# A nanobody against a carboxypeptidase regulatory-like domain

The binder covers a patch of β-strands and an adjoining loop on a carboxypeptidase regulatory-like domain-containing protein from Eubacteriales. This surface mixes aliphatic and aromatic side chains with charged and polar ones, and the binder, a 126-residue nanobody, meets it with all three CDR loops. All structures and binding outcomes here come from computation, and none has been measured.

Target sequence: MAYAVIKGLVRDTSRAPVREAVVILERLVPVYNEDLQEEDFSGVYLGHTLTNRYGEFCFPVSDRTSTYRIKVFDNGHGEGRLQ

Starting nanobody: QVQLVESGGGLVQAGDSLRLSCAASGRTSGIDMMAWFRQAPGKEREFVAAIIVIVDRTYYADSVRGRFTISKDNAKNTVNLRMNSLKSEDTAIYYCAADVDSRYANRRSADGYDYWGQGTQVTVSS

Computed backbone of the complex, before any changes:
Amino acid sequence: MAYAVIKGLVRDTSRAPVREAVVILERLVPVYNEDLQEEDFSGVYLGHTLTNRYGEFCFPVSDRTSTYRIKVFDNGHGEGRLQ
Amino acid sequence: QVQLVESGGGLVQAGDSLRLSCAASGRTSGIDMMAWFRQAPGKEREFVAAIIVIVDRTYYADSVRGRFTISKDNAKNTVNLRMNSLKSEDTAIYYCAADVDSRYANRRSADGYDYWGQGTQVTVSS
């Protein structure tokens, strides 16, 4: 199966790139929610990366049939403000 | 639902060390991040430290960097704050906070946390 790439860009509300944010990749798997008697999803951790100086990230993936979720954790610094 | 319970606060002298613990219970599998905040009388609640649970990456306020250490104990769903070289300005109520299933958050902001503990008092006398 051919590889694919999940990629993106993280910017703050002023459209400046968010550097060194932690980006987590999860694979979503269906689970049955007994309490609600309906299908739901659970996230399986696959890996993480940091955004570069342009706010960019990517994950190579080999399973193109799965559903993925991205979680982003900003370091709270804001670009340049902590200097 | 997640419940957080802090422990380990007390009265100590400047220069002492103290260890706070935060035990999480309930549906803890969705917790992405845990943090400590503190609030002194008459002041706003301020960020102290945070940890992204699954990747064990930590963050600290400048005022505590090098003195405080946040860590997790995965077996007990517990996050600890080891506080060394305590100063009188560290006197505050310390709160544990947890974030569940967020897609994006600034982890230094109190607004980014869904669940909070009751707080534990730390008093540092000179």
């Amino acid at each position: 199966m051919a590889y694919a790439v999940i990629k993106g860009l993280v910017r703050d509300t002023s459209r400046a790139p968010v550097r060194e944010a932690v980006v987590i990749l999860e694979r979503l798997v269906p689970v049955y929610n007994e309490d609600l008697q309906e299908e739901d999803f659970s996230g399986v951790y696959l890996g993480h990366t940091l955004t570069n100086r342009y706010g960019e990230f990517c994950f190579p993936v080999s399973d193109r049939t799965s559903t993925y979720r991205i979680k982003v954790f900003d370091n709270g610094h804001g670009e340049g403000r902590l200097q | 639902q997640v419940q957080l319970v802090e422990s380990g606060g007390g009265l100590v002298q400047a220069g002492d060390s103290l260890r706070l613990s935060c035990a999480a219970s309930g549906r803890t599998s969705g917790i992405d991040m845990m943090a400590w905040f503190r609030q002194a009388p008459g002041k706003e609640r301020e960020f102290v430290a945070a940890i992204i649970v699954i990747v064990d990456r930590t963050y600290y306020a400048d005022s505590v960097r090098g003195r405080f250490t946040i860590s997790k104990d995965n077996a007990k769903n517990t996050v600890n704050l080891r506080m060394n070289s305590l100063k009188s300005e560290d006197t505050a109520i310390y709160y544990c906070a947890a974030d569940v299933d967020s897609r994006y958050a600034n982890r230094r902001s109190a607004d980014g946390y869904d669940y909070w503990g009751q707080g534990t008092q730390v008093t540092v006398s000179s």

Residues are numbered sequentially along each chain, without an antibody numbering scheme. Every substitution is in the binder, and each mutant is built from and compared with the running best, initially the starting nanobody.

## The CDR loops and the target's strands

What happens when D32->L in CDR1, R57->K in CDR2 and R103->Y in CDR3 are combined?

Predicted affinity decreases. In the starting design, D32 forms a salt bridge with target K71 and rests against F73, R57 touches target L50, and R103 makes a backbone hydrogen bond with target V72. Leucine cannot form that salt bridge, which may matter, but the mutant has no reliable placement on the target and no single substitution can be blamed.

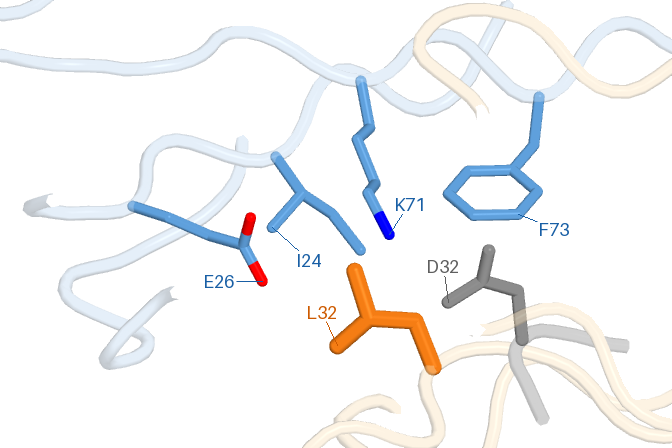
D32->L near target I24, E26, K71 and F73, with the old side chain gray, the new one orange and target residues blue. Throughout, dashed lines are the polar contacts of just the one model drawn; the text goes by what most predictions agree on, which may be fewer bonds.

What does R103->E do alone?

Predicted affinity is essentially unchanged, and the starting design remains the running best. E103 keeps the backbone hydrogen bond with target V72. Since even a charge reversal makes little difference, this position probably contributes mainly through its backbone.

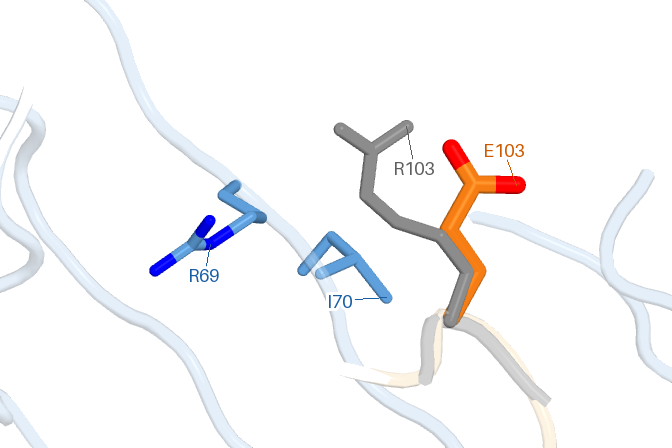
R103->E beside target R69 and I70.

How does the binder respond to D32->K, R57->G, Y59->W and R107->D?

The set is predicted to weaken binding. The originals contact target K71 and F73 (D32), L50 (R57), N75 (Y59) and F73 (R107). Lysine at 32 would replace attraction to target K71 with repulsion, and glycine at 57 leaves no side chain to make contact. These are only possible causes, as the mutant's docking is uncertain.

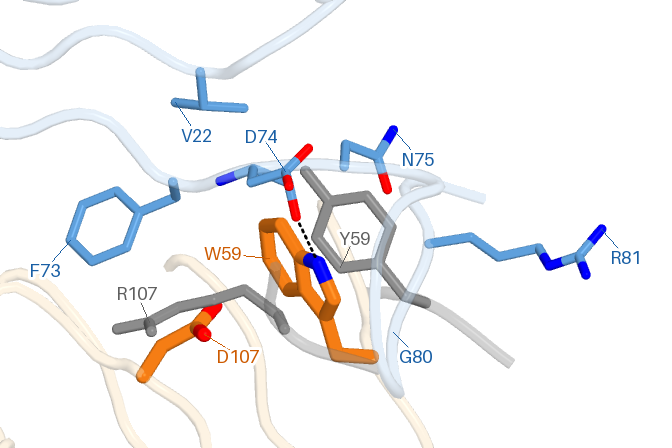
Y59->W and R107->D with target V22, F73, D74 and N75.

What about I52->V in CDR2 with D101->I, R103->K and N106->F in CDR3?

This mutant is predicted to destabilize the complex greatly, and it yields no trustworthy bound structure. Beforehand, I52 lies against target V22 and F73, D101 pairs with target K71, R103 bonds to the target backbone, and N106 only grazes target D74 and G76. Trimming a hydrophobic contact while removing a charge pair could be costly, but the effects cannot be separated.

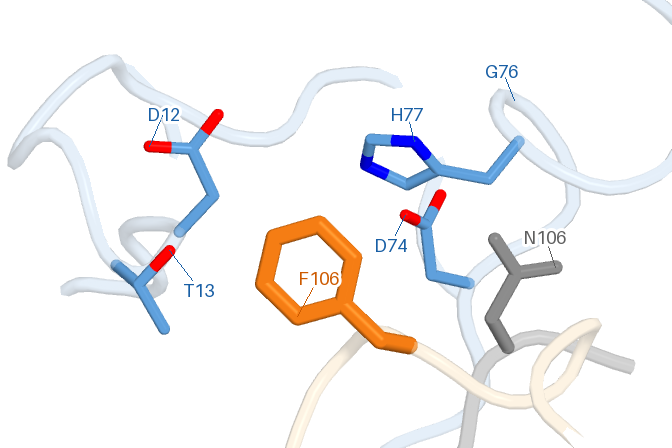
N106->F near target D74, G76 and H77.

## CDR2, CDR3 and the target loop

Where do I54->L, Y59->I, D101->W and R108->T lead?

Predicted affinity falls. In the running best, I54 sits against target Y45, while Y59 and R108 meet target N75, with R108 also hydrogen-bonding to its backbone and touching G76. Threonine lacks arginine's reach, and tryptophan at 101 puts a bulky ring in place of the partner of target K71. The new contacts are too uncertain to test either explanation.

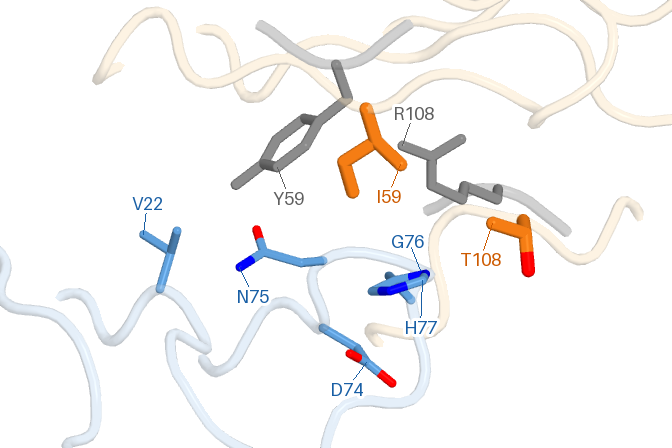
R108->T and Y59->I with target V22, D74, N75, G76 and H77.

What is the effect of I54->F, Y59->M, S102->E and N106->H?

They are predicted to destabilize the complex. I54 and Y59 give up their side chains facing target Y45 and N75, whereas S102 and N106 only brush the target, at K71 and at D74 and G76 respectively. Glutamate near a lysine might seem attractive, but the model settles on no clear arrangement, so the contacts do not explain the loss.

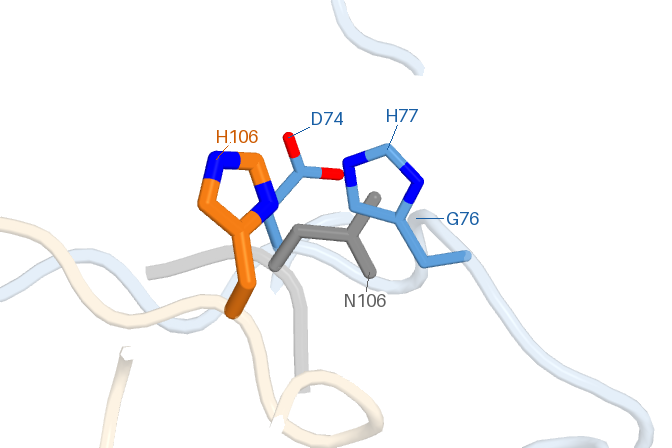
N106->H beside target D74, G76 and H77.

How do V53->L, R103->E and R107->Y fare together?

Predicted binding stays about level, so they are not kept. Position 53 has no stable contact either way, and E103 retains its backbone bond. Where R107 touched target F73, Y107 lies against D74 and N75 and bonds backbone to backbone with D74. Binder Y104 gains contacts with target G78 and E79, and binder N106 settles against G76. However, Y59 leaves target N75 and R108 loses its hydrogen bond there, so gains and losses may cancel.

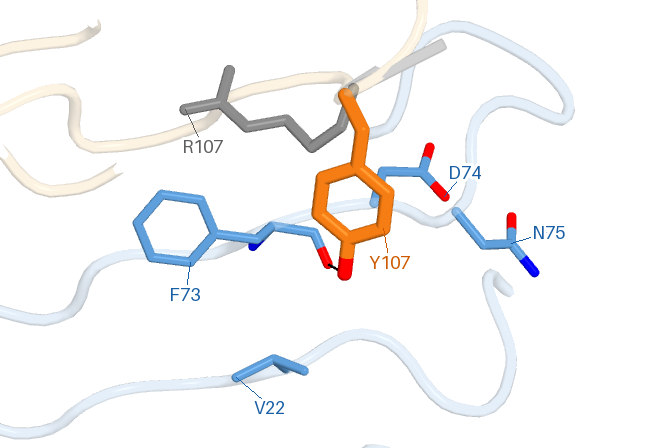
R107->Y with target V22, F73, D74 and N75.

What does D99->I in CDR3 change?

Predicted affinity hardly moves, and D99 stays. The aspartate only skims target F73, and isoleucine makes no lasting contact, while binder Y59 slips off target N75. A hydrophobic side chain seems to offer little when it does not engage the target.

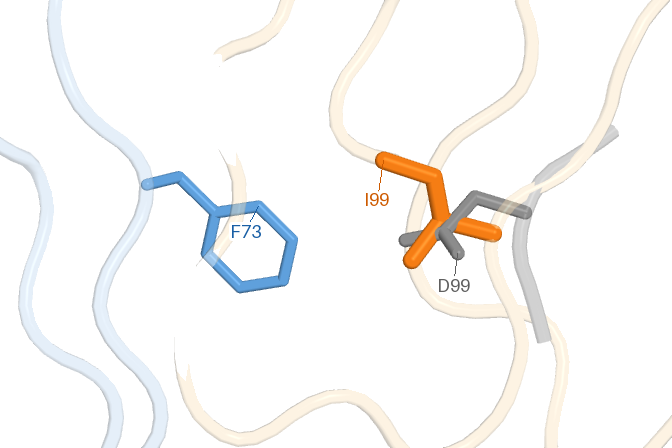
D99->I near target F73.

And V55->I in CDR2?

It is predicted to strengthen binding, and this mutant becomes the running best. Like valine, isoleucine nestles against target Y45 and H48. Its extra carbon probably covers those rings more fully while keeping the β-branched shape. The gain comes even though binder Y59 loses contact with target N75.

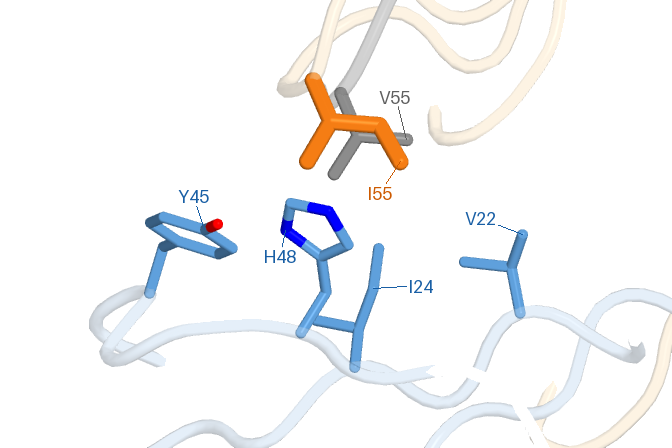
V55->I with target V22, I24, Y45 and H48.

## CDR3 along the target's V72–D74 strand

What follows from D32->W, D99->W, Y104->S and A105->E?

Predicted affinity decreases sharply, with no dependable docked structure. In the running best, Y104 spreads across target V72, D74, E79 and G80, hydrogen-bonding to D74 and the backbone of G78 and G80. A105 pairs with the backbone of target V72 and D74 and touches F73. Serine would forfeit the ring's broad contact, and glutamate would bring charge to a largely nonpolar spot. The tryptophans, which replace D32 at target K71 and the peripheral D99, could also contribute.

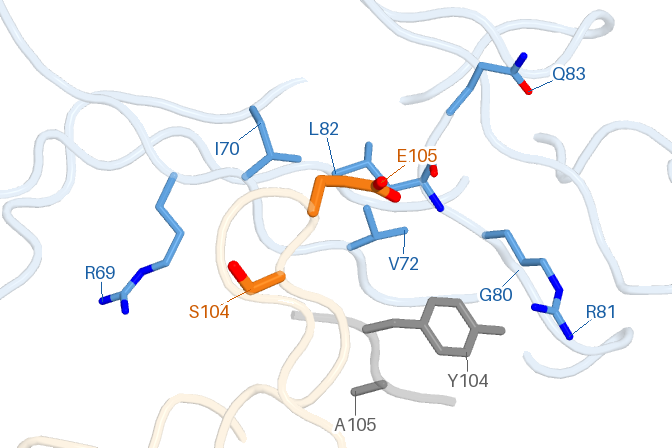
Y104->S and A105->E, laid onto the earlier design's pose, near target R69, I70, V72 and G80.

How does the complex take I55->Q, D101->W, R103->Q and R107->H?

The combination is predicted to weaken binding severely. It replaces the isoleucine against target Y45 and H48, the aspartate paired with K71, and an arginine at 107 that, in this running best, touches target N75 and bonds to the D74 backbone. R103's backbone bond should not need arginine. Polarity at 55 and bulk at 101 are plausible liabilities, but the mutant cannot be placed with confidence.

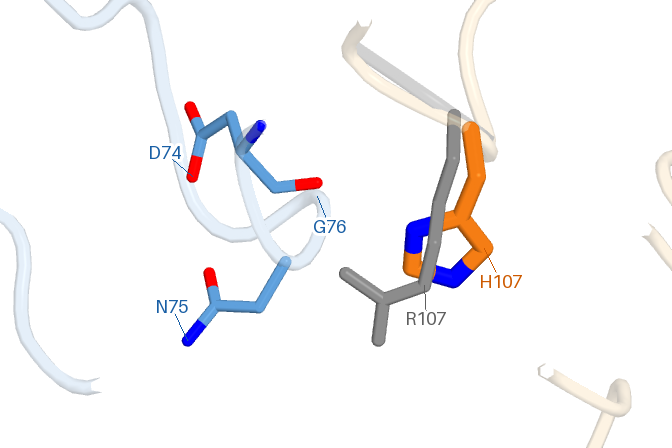
R107->H, laid onto the earlier design's pose, beside target D74, N75 and G76.

What do D99->A, D101->N and R107->I do to CDR3?

Together they are predicted to stabilize the complex, and all are carried forward. I107 lies across target F73, D74 and N75 and makes a backbone-to-backbone bond with D74. A99 and N101 have no persistent contacts, so the design can evidently spare the salt bridge from 101 to target K71. Binder R57, Y59 and S102 pick up contacts with target L50, N75 and F73 respectively. Isoleucine's nonpolar fit is an appealing explanation, though no mutant isolates it.

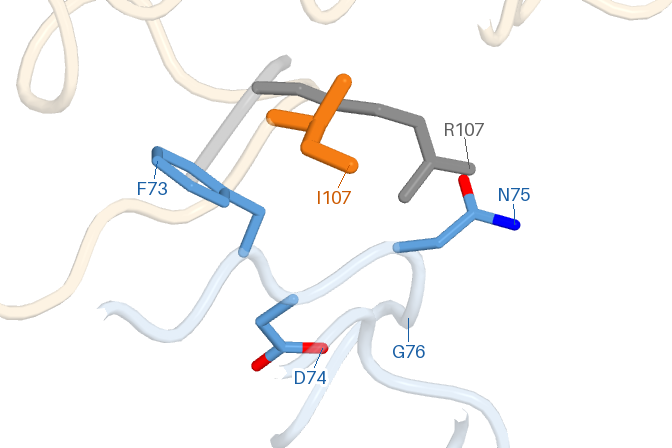
R107->I with target F73, D74, N75 and G76.

What comes of I54->V, R103->P, A105->V and G112->S?

Predicted affinity increases, making this the running best. V54 still meets target Y45, P103 keeps the bond to V72, and V105 keeps the pairing with V72 and D74 and the contact with F73. Position 112 stays off the interface. Binder N101 gains a hydrogen bond to target K71, R57 moves from target L50 to V22, and S102 leaves F73. Proline may stiffen the loop and valine may favor a strand shape at 105, but the credit belongs to the set.

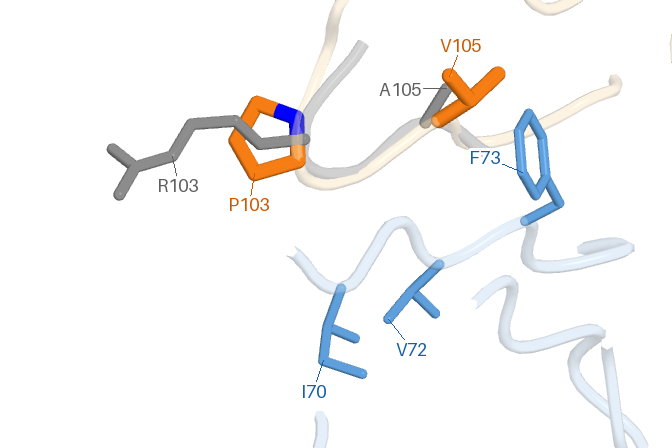
A105->V and R103->P beside target I70, V72 and F73.

## The Y45, H48 and F73 rings

What does V54->F do by itself?

It is predicted to weaken binding. Valine rests on target Y45, but phenylalanine loses that contact and merely grazes target E26. The large ring apparently fits poorly where a compact branched side chain can sit.

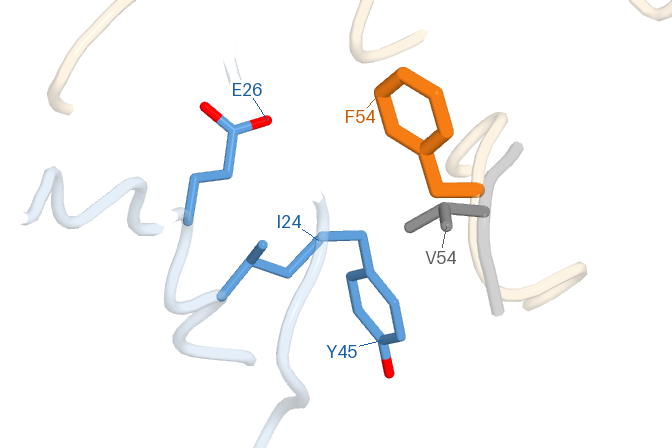
V54->F with target I24, E26 and Y45.

How do I55->E, R57->F, Y59->I and R108->N compare with the running best?

Predicted affinity is lower. E55 still touches target Y45 and H48 and adds hydrogen bonds to both, and F57 retains the contact with target V22. I59 scarcely reaches target N75, while N108 bonds to the N75 backbone but loses arginine's close contact with N75 and H77. The new hydrogen bonds may not repay the cost of shielding a charge from water, and the thinner contact with the target loop may also count.

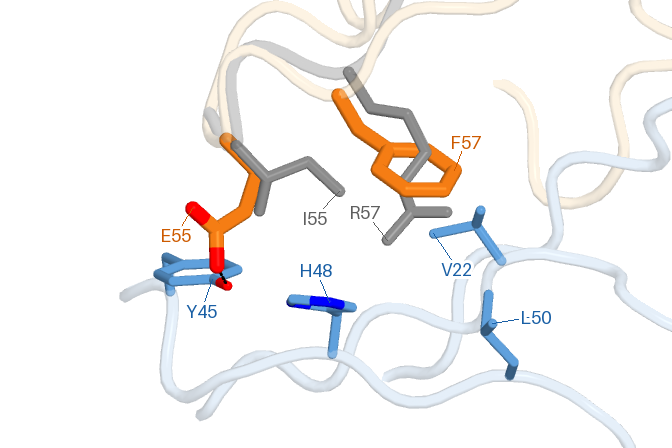
I55->E and R57->F with target V22, Y45, H48 and L50.

What happens with I55->A?

The substitution is predicted to destabilize the complex. Alanine reaches target H48 but no longer Y45, and a new contact between binder V54 and target I24 does not make up the difference. Along with V55->I, this suggests that position 55 needs enough nonpolar bulk to span both rings.

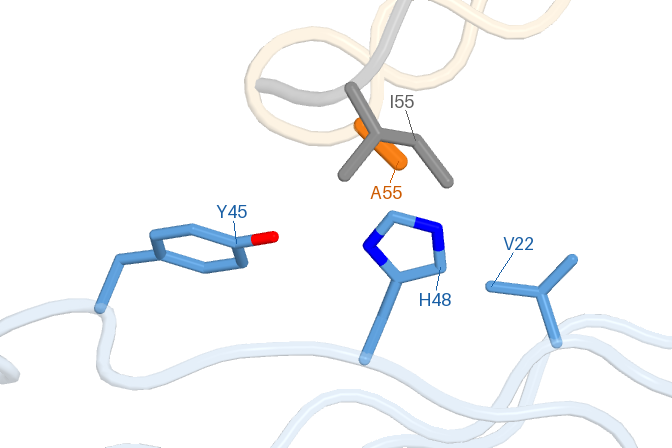
I55->A near target V22, Y45 and H48.

What is the result of M33->I in CDR1?

Predicted binding is much the same, and methionine is retained. Both side chains lean on target F73, so either hydrophobic shape seems to serve.

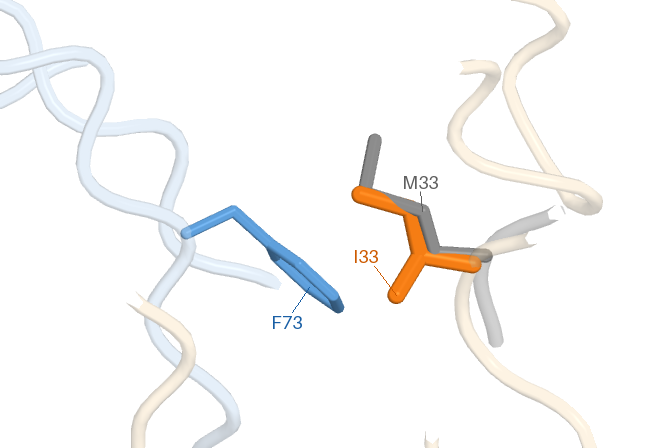
M33->I beside target F73.

## What the target wants

The best design overall carries I54->V, V55->I, D99->A, D101->N, R103->P, A105->V, R107->I and G112->S. Its predicted affinity is far higher than that of the starting nanobody, and its interface is modelled with confidence.

Its sequence is: QVQLVESGGGLVQAGDSLRLSCAASGRTSGIDMMAWFRQAPGKEREFVAAIIVVIDRTYYADSVRGRFTISKDNAKNTVNLRMNSLKSEDTAIYYCAAAVNSPYVNIRSADSYDYWGQGTQVTVSS

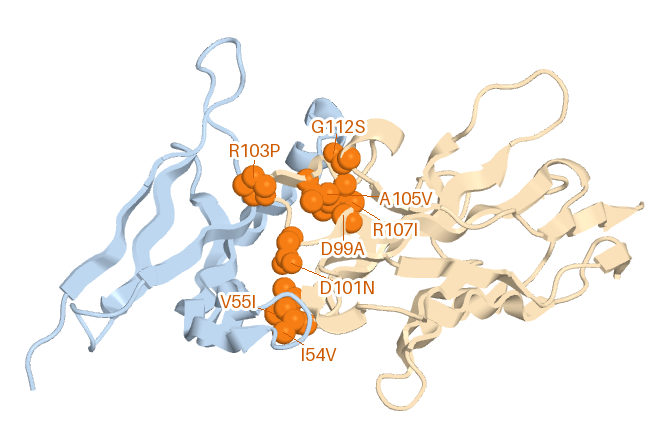
The whole final complex, with the target pale blue, the binder pale orange and side chains that differ from the start as orange spheres.

The predictions favor a CDR3 that pairs its backbone with target V72 and D74 through positions 103, 105 and 107. Position 103 tolerates quite different side chains. The best design surrounds target F73 with nonpolar M33, I52, V105 and I107, and keeps Y104 against target V72 and D74.

At target Y45 and H48, the predictions favor compact branched side chains: valine or isoleucine at 54, and isoleucine at 55. Phenylalanine at 54 and alanine at 55 each weaken predicted binding on their own.

Polar partners complete the modelled interface. Binder D32 forms a salt bridge with target K71 despite the like charge of nearby target E26, neutral N101 hydrogen-bonds to K71, and Y59 and R108 reach target N75. Replacing D32, Y59, Y104 or R108, or putting a bulky hydrophobe at 101 or a polar residue at 55, always accompanies lower predicted affinity. Those substitutions appear only in combinations, so the case for avoiding them is less certain.